# Mutational analysis of a minibinder designed against RimP

The target was ribosome maturation factor RimP from Flavobacteriales.

Target sequence: MKEKVEKLLTEAIAENPALFLVDWSIDAQNQIQVLVDGDEGLPMEEVVRISRHIEHNLDREAEDFALMVSSPGVDYPLQSERQFKKNIGRLLKVKTESQGEIKARLEEVNEEGITLTWKQREKKPVGKGKHTVEKVEKIPFGDIKKAVVQIEI

Starting binder sequence: QLELGFAVTRLGETLPVGPELSEERRRATRPLTVEAPLASGRRLTARLHDDGTIDARVTDADGRELPAEVQLAARTRRRR

The predicted pose of the binder on its target:
């Protein structure tokens, strides 16, 4: 069943270039979970279309199953370049191998990694008091252990 | 049978399906508004628009809005 589900998912998602597979799984009880997203979100008609494509091309009389198709939640870790791109402008908490944990705004995403910015209060180089400085850090994908969107308010 | 529902993230809940949303009912009652209880006295209020977008809020037992994001999910169950 696993190989057939993979094929059906690939077919259904390929029909709309704006969509991408985030993750999927099947357990010992044939509970199939599919996480799909899109560059502009996941419309309801696409959720229905993908679900029906899989449902109608599997044989429940041979093997029964349950199927769930949804987008990932906001707290689902970001992994692929497309997932990060969708979240440009959002506040992230990023665990890195080299720099520990960074809470920062996602400014840019490319094939190599991400660019994070945050504001920091620092002592003025001349005079008394502190001022706000914008910090910029580029993090390669290979240095990212986990990245999660932080809800602001 | 295809069931549409809502996934509520950040609160650790997936609402598997509220009232069953047939394609026929979905067209006839747009925008569709759903209220459903969640765990710990929380409530979901969601409005599903024709273009597939969702306006939703989650409130606690005191009526305070909680930070949550809500997505549409489609589900089919095993036959029994």
């Amino acid at each position: 069943m696993k190989e057939k589900v993979e094929k059906l998912l690939t077919e259904a998602i390929a029909e709309n270039p704006a969509l991408f597979l985030v993750d999927w799984s099947i357990d010992a009880q044939n509970q199939i979970q599919v996480l799909v997203d899109g560059d502009e979100g996941l419309p309801m008609e696409e959720v229905v279309r993908i679900s029906r494509h899989i449902e109608h091309n599997l044989d429940r009389e041979a093997e029964d199953f349950a199927l769930m198709v949804s987008s990932p939640g906001v707290d689902y870790p970001l992994q692929s370049e497309r997932q990060f791109k969708k979240n440009i402008g959002r506040l992230l908490k990023v665990k890195t191998e080299s720099q520990g944990e960074i809470k920062a705004r996602l400014e840019e995403v490319n094939e190599e990694g991400i660019t994070l910015t945050w504001k920091q209060r620092e002592k003025k180089p001349v005079g008394k008091g502190k001022h706000t400085v914008e910090k910029v850090e580029k993090i390669p994908f290979g240095d990212i252990k986990k990245a999660v969107v932080q809800i602001e308010i | 049978q295809l069931e549409l529902g809502f996934a509520v993230t950040r609160l650790g809940e997936t609402l598997p399906v509220g009232p069953e949303l047939s394609e026929e009912r979905r067209r006839a009652t747009r925008p569709l508004t759903v209220e459903a209880p969640l765990a710990s006295g929380r409530r979901l209020t969601a409005r599903l628009h024709d273009d597939g977008t969702i306006d939703a809020r989650v409130t606690d037992a005191d009526g305070r809005e909680l930070p949550a994001e809500v997505q549409l999910a489609a589900r089919t169950r095993r036959r029994r």

All structures were predicted, and each reported effect reflects a computed assessment of the modelled interface rather than a measurement.

## 1. Arg77 to Ile

The first candidate changed binder Arg77 to Ile in the C-terminal loop. The starting design could not be placed reliably on RimP, so the arginine had no assignable partners. The candidate scored below the starting sequence and was dropped. Its placement was also uncertain, leaving the decline without a structural explanation.

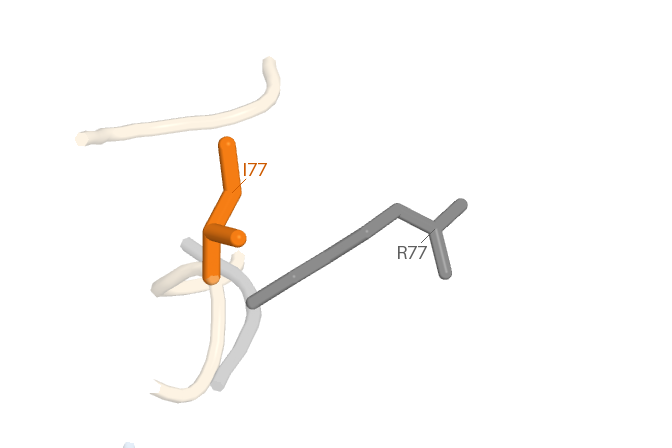
Binder Arg77 to Ile, with the old binder overlaid on the new pose, the old side chain gray and the new one orange; target residues, blue in close-ups, are too distant to appear. Throughout, dashed lines are the polar contacts of just the one model drawn; the text goes by what most predictions agree on, which may be fewer bonds.

## 2. Asp51 to Thr

The mutation Asp51 to Thr removed a negative charge from a binder loop whose contacts were undefined. The modelled interface was essentially unchanged. No dependable binding mode emerged with the small, neutral threonine, and the starting design remained the parent sequence.

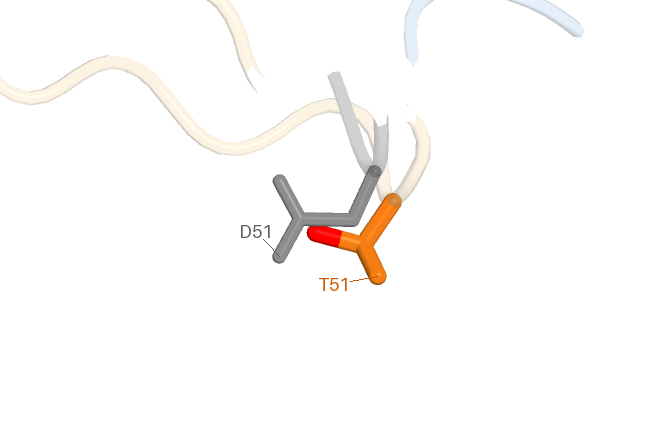
Binder Asp51 to Thr, with no target residue near enough to be shown.

## 3. Pro37 to Ala and Leu72 to Phe

This candidate combined Pro37 to Ala in the binder's third strand with Leu72 to Phe in its sixth. Neither original residue had known partners on the target. Computed binding stayed about level. Although replacing a proline can regularize a strand and phenylalanine offers more nonpolar surface, the complex remained poorly defined, and neither mutation was kept.

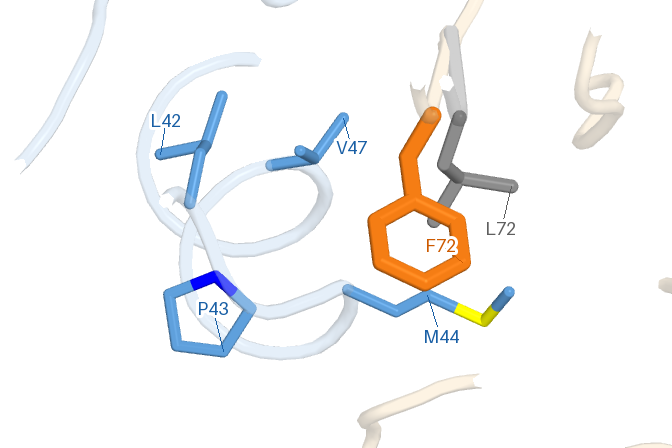
Binder Leu72 to Phe, shown with target Leu42, Pro43, Met44 and Val47.

## 4. Asp51 to Asn and Ala74 to Gly

Asp51 to Asn neutralized the binder's loop aspartate, while Ala74 to Gly removed a methyl group from its sixth strand. Contacts could not be assigned to either original residue. The pair scored about the same as the parent sequence and was not retained. The binder's position was still unresolved, so this tolerance said little about either site in a formed interface.

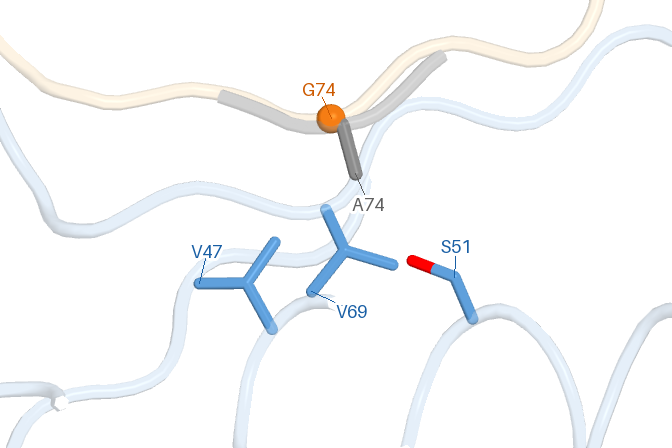
Binder Ala74 to Gly, shown with target Val47, Ser51 and Val69.

## 5. Arg10 to Gln and Arg78 to Glu

Two binder arginines without established contacts were replaced, Arg10 to Gln in the first strand and Arg78 to Glu in the C-terminal loop. Together the mutations were predicted to weaken binding, and they were discarded. The shift toward negative charge may have been unfavorable, but no reliable structure supported that idea, and the two effects could not be separated.

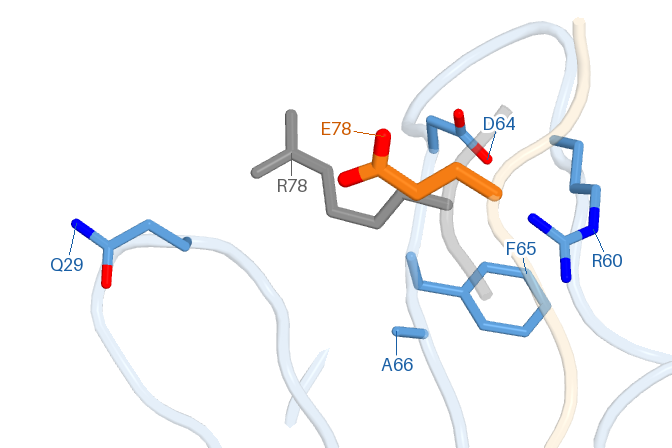
Binder Arg78 to Glu, shown with target Gln29, Arg60, Asp64, Phe65 and Ala66.

## 6. Leu4 to Ile and Arg78 to Leu

Leu4 to Ile placed a beta-branched residue in the binder's first strand, and Arg78 to Leu put an aliphatic one in its tail. What the original residues touched was unknown. The modelled interaction got weaker, and the parent sequence was kept. The candidate again lacked a well-defined orientation. Two declines involving binder position 78 suggested a sensitive site, although each came with a second mutation.

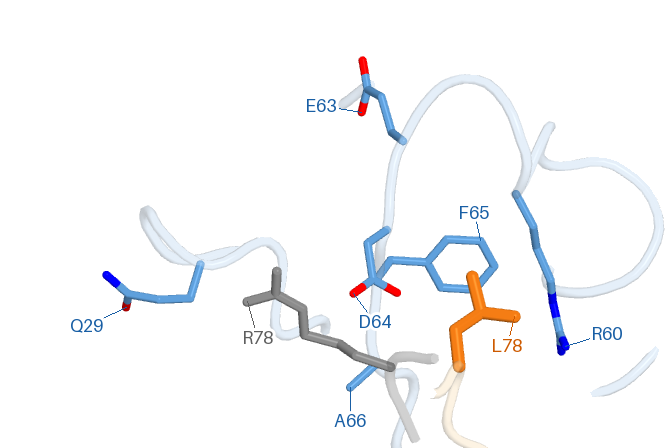
Binder Arg78 to Leu, shown with target Gln29, Arg60, Glu63, Asp64, Phe65 and Ala66.

## 7. Arg10 to Ala

Arg10 to Ala truncated a first-strand binder residue whose partners were undetermined. Computed binding hardly moved, and the mutation was not carried forward. The complex stayed unresolved, but the apparent dispensability of this arginine pointed toward Arg78 to Glu as the more likely cause of the decline in candidate 5.

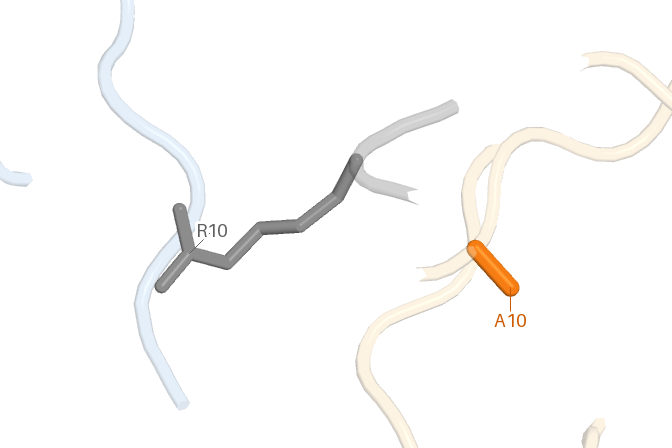
Binder Arg10 to Ala, with the old binder overlaid on the new pose and no target residue within drawing range.

## 8. Pro16 to Tyr

In the binder's second strand, Pro16 to Tyr replaced another residue with no assignable contacts. The modelled interface improved, and this candidate became the parent sequence. The binder could now be placed on RimP, yet Tyr16 itself made no consistent contact with the target. The benefit was therefore probably indirect. Proline lacks a backbone amide hydrogen and often disrupts strand pairing, whereas tyrosine suits a beta sheet and may have steadied the fold.

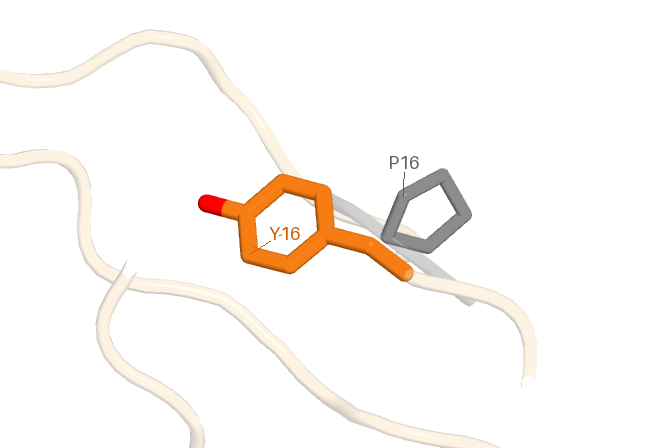
Binder Pro16 to Tyr, with no target residue close enough to appear.

## 9. Leu72 to Phe

Leu72 to Phe was next tested alone. In the new parent sequence, this sixth-strand leucine rested against Met44 and Val47 of a target helix. The candidate scored about level with its parent and was not adopted. Phe72 touched the same two residues, while binder Leu2 lost contact with target Ser51. The nonpolar patch appeared to accept either side chain, with no evident gain from the ring.

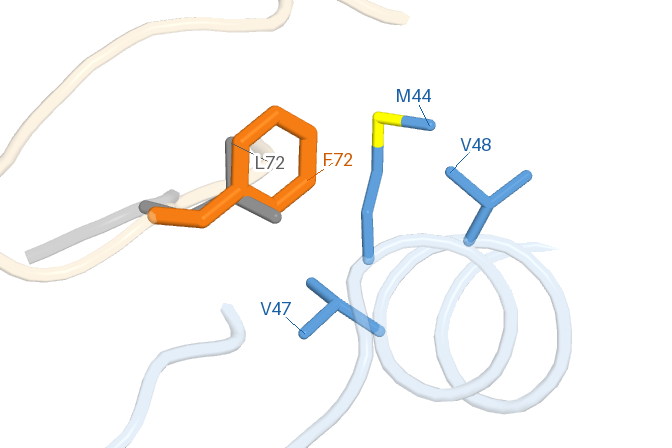
Binder Leu72 to Phe, shown with target Met44, Val47 and Val48.

## 10. Leu11 to Pro and Arg78 to Trp

Two binder loop residues were changed together, Leu11 to Pro and Arg78 to Trp. Leu11 had no persistent target partner, whereas Arg78 hydrogen-bonded to the backbone of target Gln29 and lay against Phe65 and Ala66. Computed binding went up, and both mutations entered the parent sequence.

Trp78 preserved the hydrogen bond and spread across target Gln29, Gln31, Asp64, Phe65 and Ala66. Binder Pro11 met target Ile151, which binder Arg10 no longer touched, and binder Tyr16 reached target Met68. Binder Leu2 lost its contact with target Ser51, and binder Arg80 its backbone hydrogen bond to target Asp64. The indole plausibly helped by combining a hydrogen-bond donor with a broad packing face, but this candidate did not isolate its contribution.

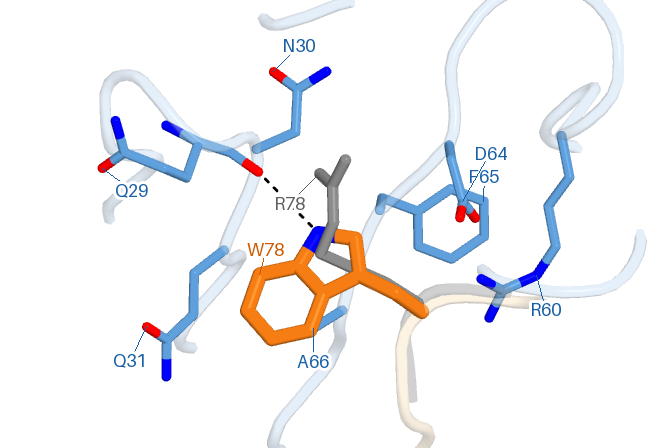
Binder Arg78 to Trp, shown with target Gln29, Asn30, Gln31, Arg60, Asp64, Phe65 and Ala66.

## 11. Asp51 to Phe

Asp51 to Phe introduced a large aromatic group at a binder loop position that had no regular contact with RimP. The modelled interface deteriorated sharply, and the mutation was rejected. The binder could no longer be positioned with confidence. Because threonine and asparagine had been tolerated here, bulk or hydrophobicity seemed a likelier cause than loss of charge, although those earlier comparisons involved an already ill-defined complex.

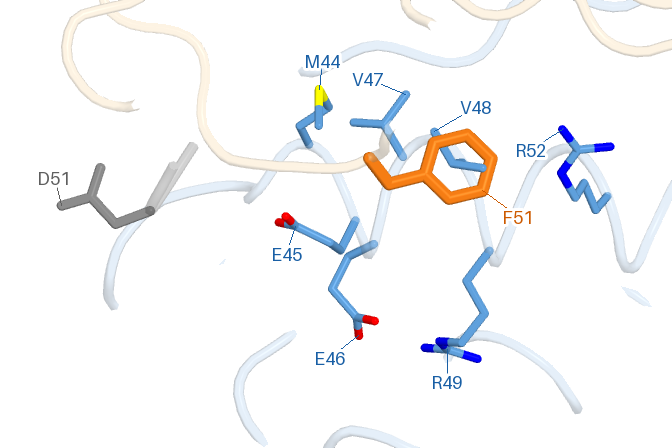
Binder Asp51 to Phe, with the variant overlaid on the earlier design's pose, shown with target Met44 through Arg49 and Arg52.

## 12. Arg26 to Leu

The mutation Arg26 to Leu lay in the binder's first helix, where the arginine had sat near another positive charge, target Arg52. The change was predicted to strengthen binding and was carried forward.

Leu26 packed against target Met44, so the gain probably came from exchanging electrostatic repulsion for a hydrophobic contact. Elsewhere, binder Gly52 formed a main-chain hydrogen bond with target Met44, binder Gln71 met target Ser71, and binder Arg80 regained its bond to target Asp64. Binder Pro11, Tyr16 and Thr76 lost their packing against target Ile151, Met68 and Glu55, respectively, suggesting a wider adjustment of the interface.

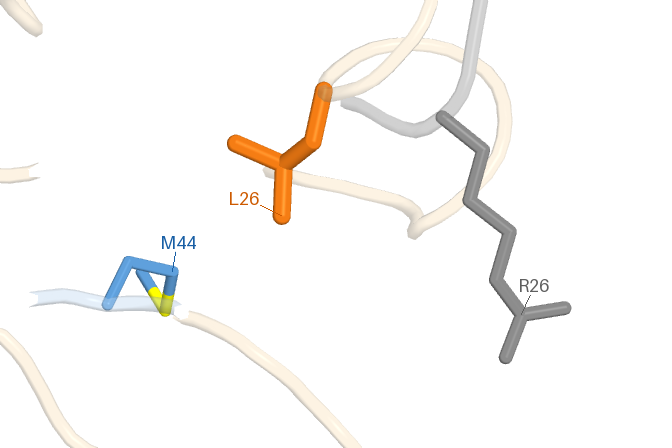
Binder Arg26 to Leu, with the old binder overlaid on the new pose, shown with target Met44.

## 13. Leu72 to Phe and Ala73 to Val

This candidate altered neighboring residues in the binder's sixth strand, Leu72 to Phe and Ala73 to Val. Leu72 had contacted target Met44, while Ala73 only grazed target Val47, Met68, Val69 and Ser70. The modelled interaction got much stronger, and the double mutant became the parent sequence.

Phe72 lay against target Met44 and Val47, and Val73 settled onto target Met68 and Ser70. Binder Thr9 traded its packing against target Val74 for a hydrogen bond to that residue's backbone. Binder Gly12 gained a backbone hydrogen bond to target Asp75, and binder Glu23 reached target Val48. Valine favors strand geometry and may have filled space that alanine left open. The earlier neutrality of Leu72 to Phe suggested that valine or the combination mattered, but Ala73 to Val was not tested alone.

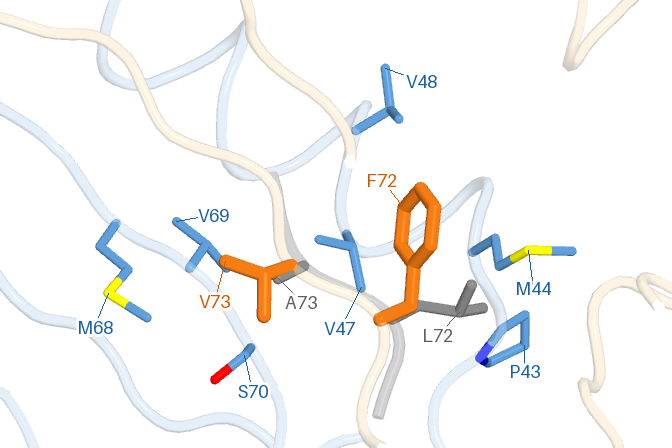
Binder Leu72 to Phe and Ala73 to Val, shown with target Pro43, Met44, Val47, Val48, Met68, Val69 and Ser70.

## 14. Gly41 to Pro and Trp78 to Arg

Gly41 to Pro, in a binder loop, was paired with the reversion Trp78 to Arg. Gly41 had no lasting target contact, while Trp78 bonded to the backbone of target Gln29 and covered Gln29, Gln31 and Asp64 through Ala66. The candidate scored far below the parent sequence and was discarded.

Arg78 kept the hydrogen bond but no longer packed against target Gln29 or Gln31. Binder Leu48 and Gly52 lost their interactions with target Met44, and binder Thr9 lost its bond to target Val74. New contacts, from binder Leu2 to target Ser51 and from binder Pro11 to target Val74 and Ile151, evidently did not compensate. Either mutation could have been responsible.

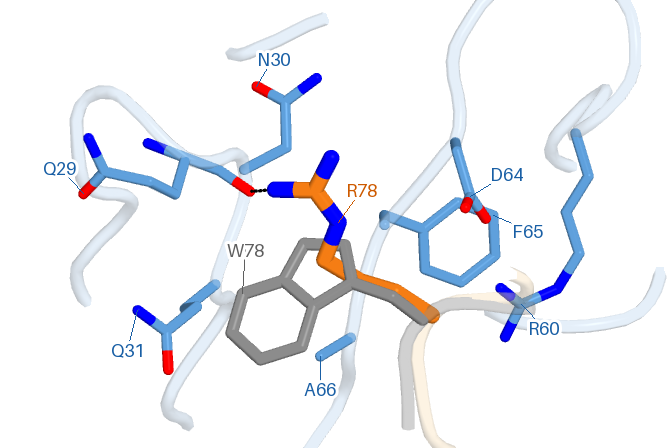
Binder Trp78 to Arg in the double mutant, shown with target Gln29 through Gln31, Arg60 and Asp64 through Ala66.

## 15. Trp78 to Arg

Trp78 to Arg was then made alone, removing the binder indole that spanned target Gln29, Gln31 and Asp64 through Ala66. Computed binding went down, though less than for the double mutant, and tryptophan was retained.

Arginine again preserved the hydrogen bond while giving up the packing against target Gln29 and Gln31. In addition, binder Arg27 came near the like-charged target Arg52, and binder Glu23 and Ile54 lost contact with target Val48 and Met44, respectively. This comparison isolated a benefit of tryptophan, probably from its wider surface. A preference for a large side chain able to donate a hydrogen bond would also fit the declines with glutamate and leucine.

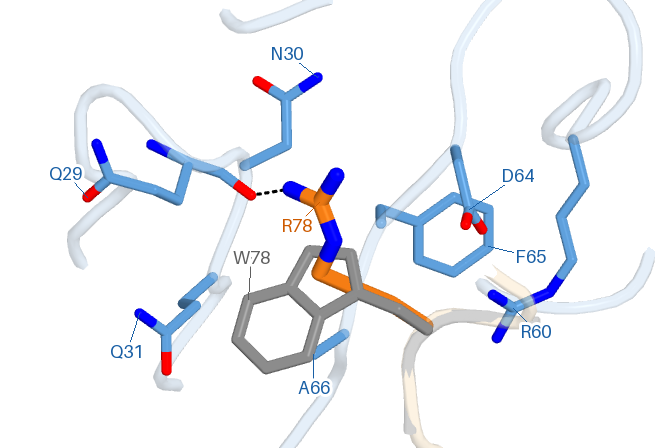
Binder Trp78 to Arg alone, shown with target Gln29 through Gln31, Arg60 and Asp64 through Ala66.

## 16. Gly41 to Pro

Gly41 to Pro was likewise made alone, at the binder loop site that had no stable partner on RimP. The modelled interface deteriorated severely, and glycine was kept.

Pro41 made no consistent target contact either. However, binder Thr9 reverted from hydrogen bonding to packing at target Val74, binder Gly12 lost its bond to target Asp75, and binder Glu23 left target Val48. Glycine permits backbone angles that proline cannot adopt, so the mutation may have distorted the loop and displaced other parts of the binding face.

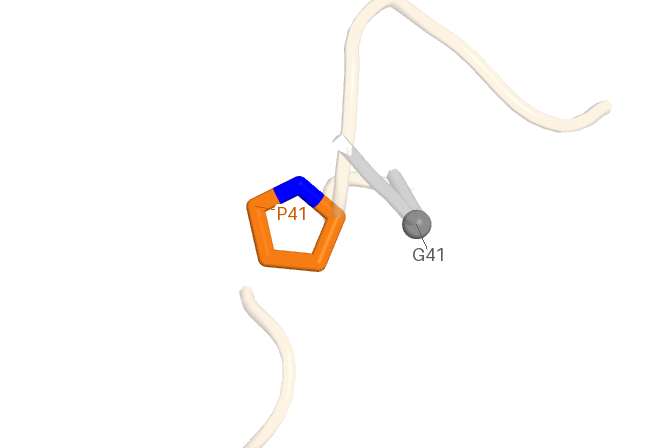
Binder Gly41 to Pro, with no target residue near enough to be drawn.

## Final design and predicted preferences of RimP

Candidate 13 was the best design overall and scored far above the starting sequence, with a confidently predicted interface. It carried Leu11 to Pro, Pro16 to Tyr, Arg26 to Leu, Leu72 to Phe, Ala73 to Val and Arg78 to Trp.

Final binder sequence: QLELGFAVTRPGETLYVGPELSEERLRATRPLTVEAPLASGRRLTARLHDDGTIDARVTDADGRELPAEVQFVARTRWRR

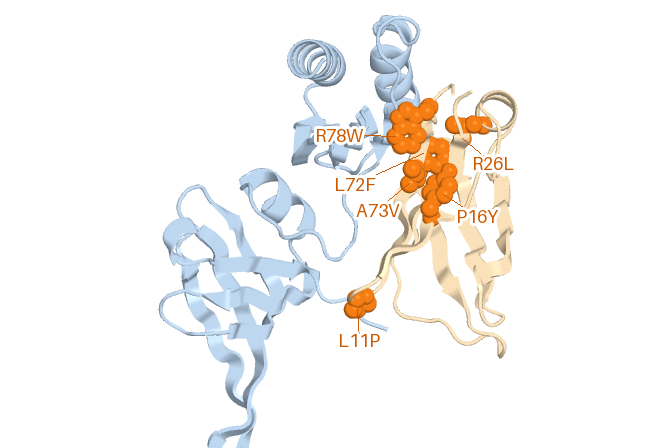
The final complex, with the target pale blue, the binder pale orange and side chains that differ from the start as orange spheres.

The predictions favored a binder that paired its sixth strand with a target strand, through main-chain hydrogen bonds from binder Ala74 and Thr76 to target Val69 and Leu67. Nonpolar side chains suited the adjoining surface. Binder Val73 covered target Met68 and Ser70, binder Leu26, Leu48, Ile54 and Phe72 gathered around target Met44, and binder Leu2 and Leu4 met target Val48. In the binder's tail, position 78 did best with tryptophan, which supplied both a hydrogen bond and broad packing.

Polar contacts completed the modelled interface, although these were not tested individually. Binder Thr9 and Gly12 hydrogen-bonded to target Val74 and Asp75, and binder Glu23, Arg30, Glu69 and Arg79 formed salt bridges with target Arg52, Glu45, Arg90 and Glu61, respectively.

On the binder, the predictions disfavored arginine at position 26 near target Arg52, bulky phenylalanine at 51, and proline at 16 or 41, even though proline was accommodated at 11. Overall, they favored an undisturbed scaffold presenting a pairing strand, a hydrophobic cluster around target Met44, and a large aromatic hydrogen-bond donor beside target Gln29.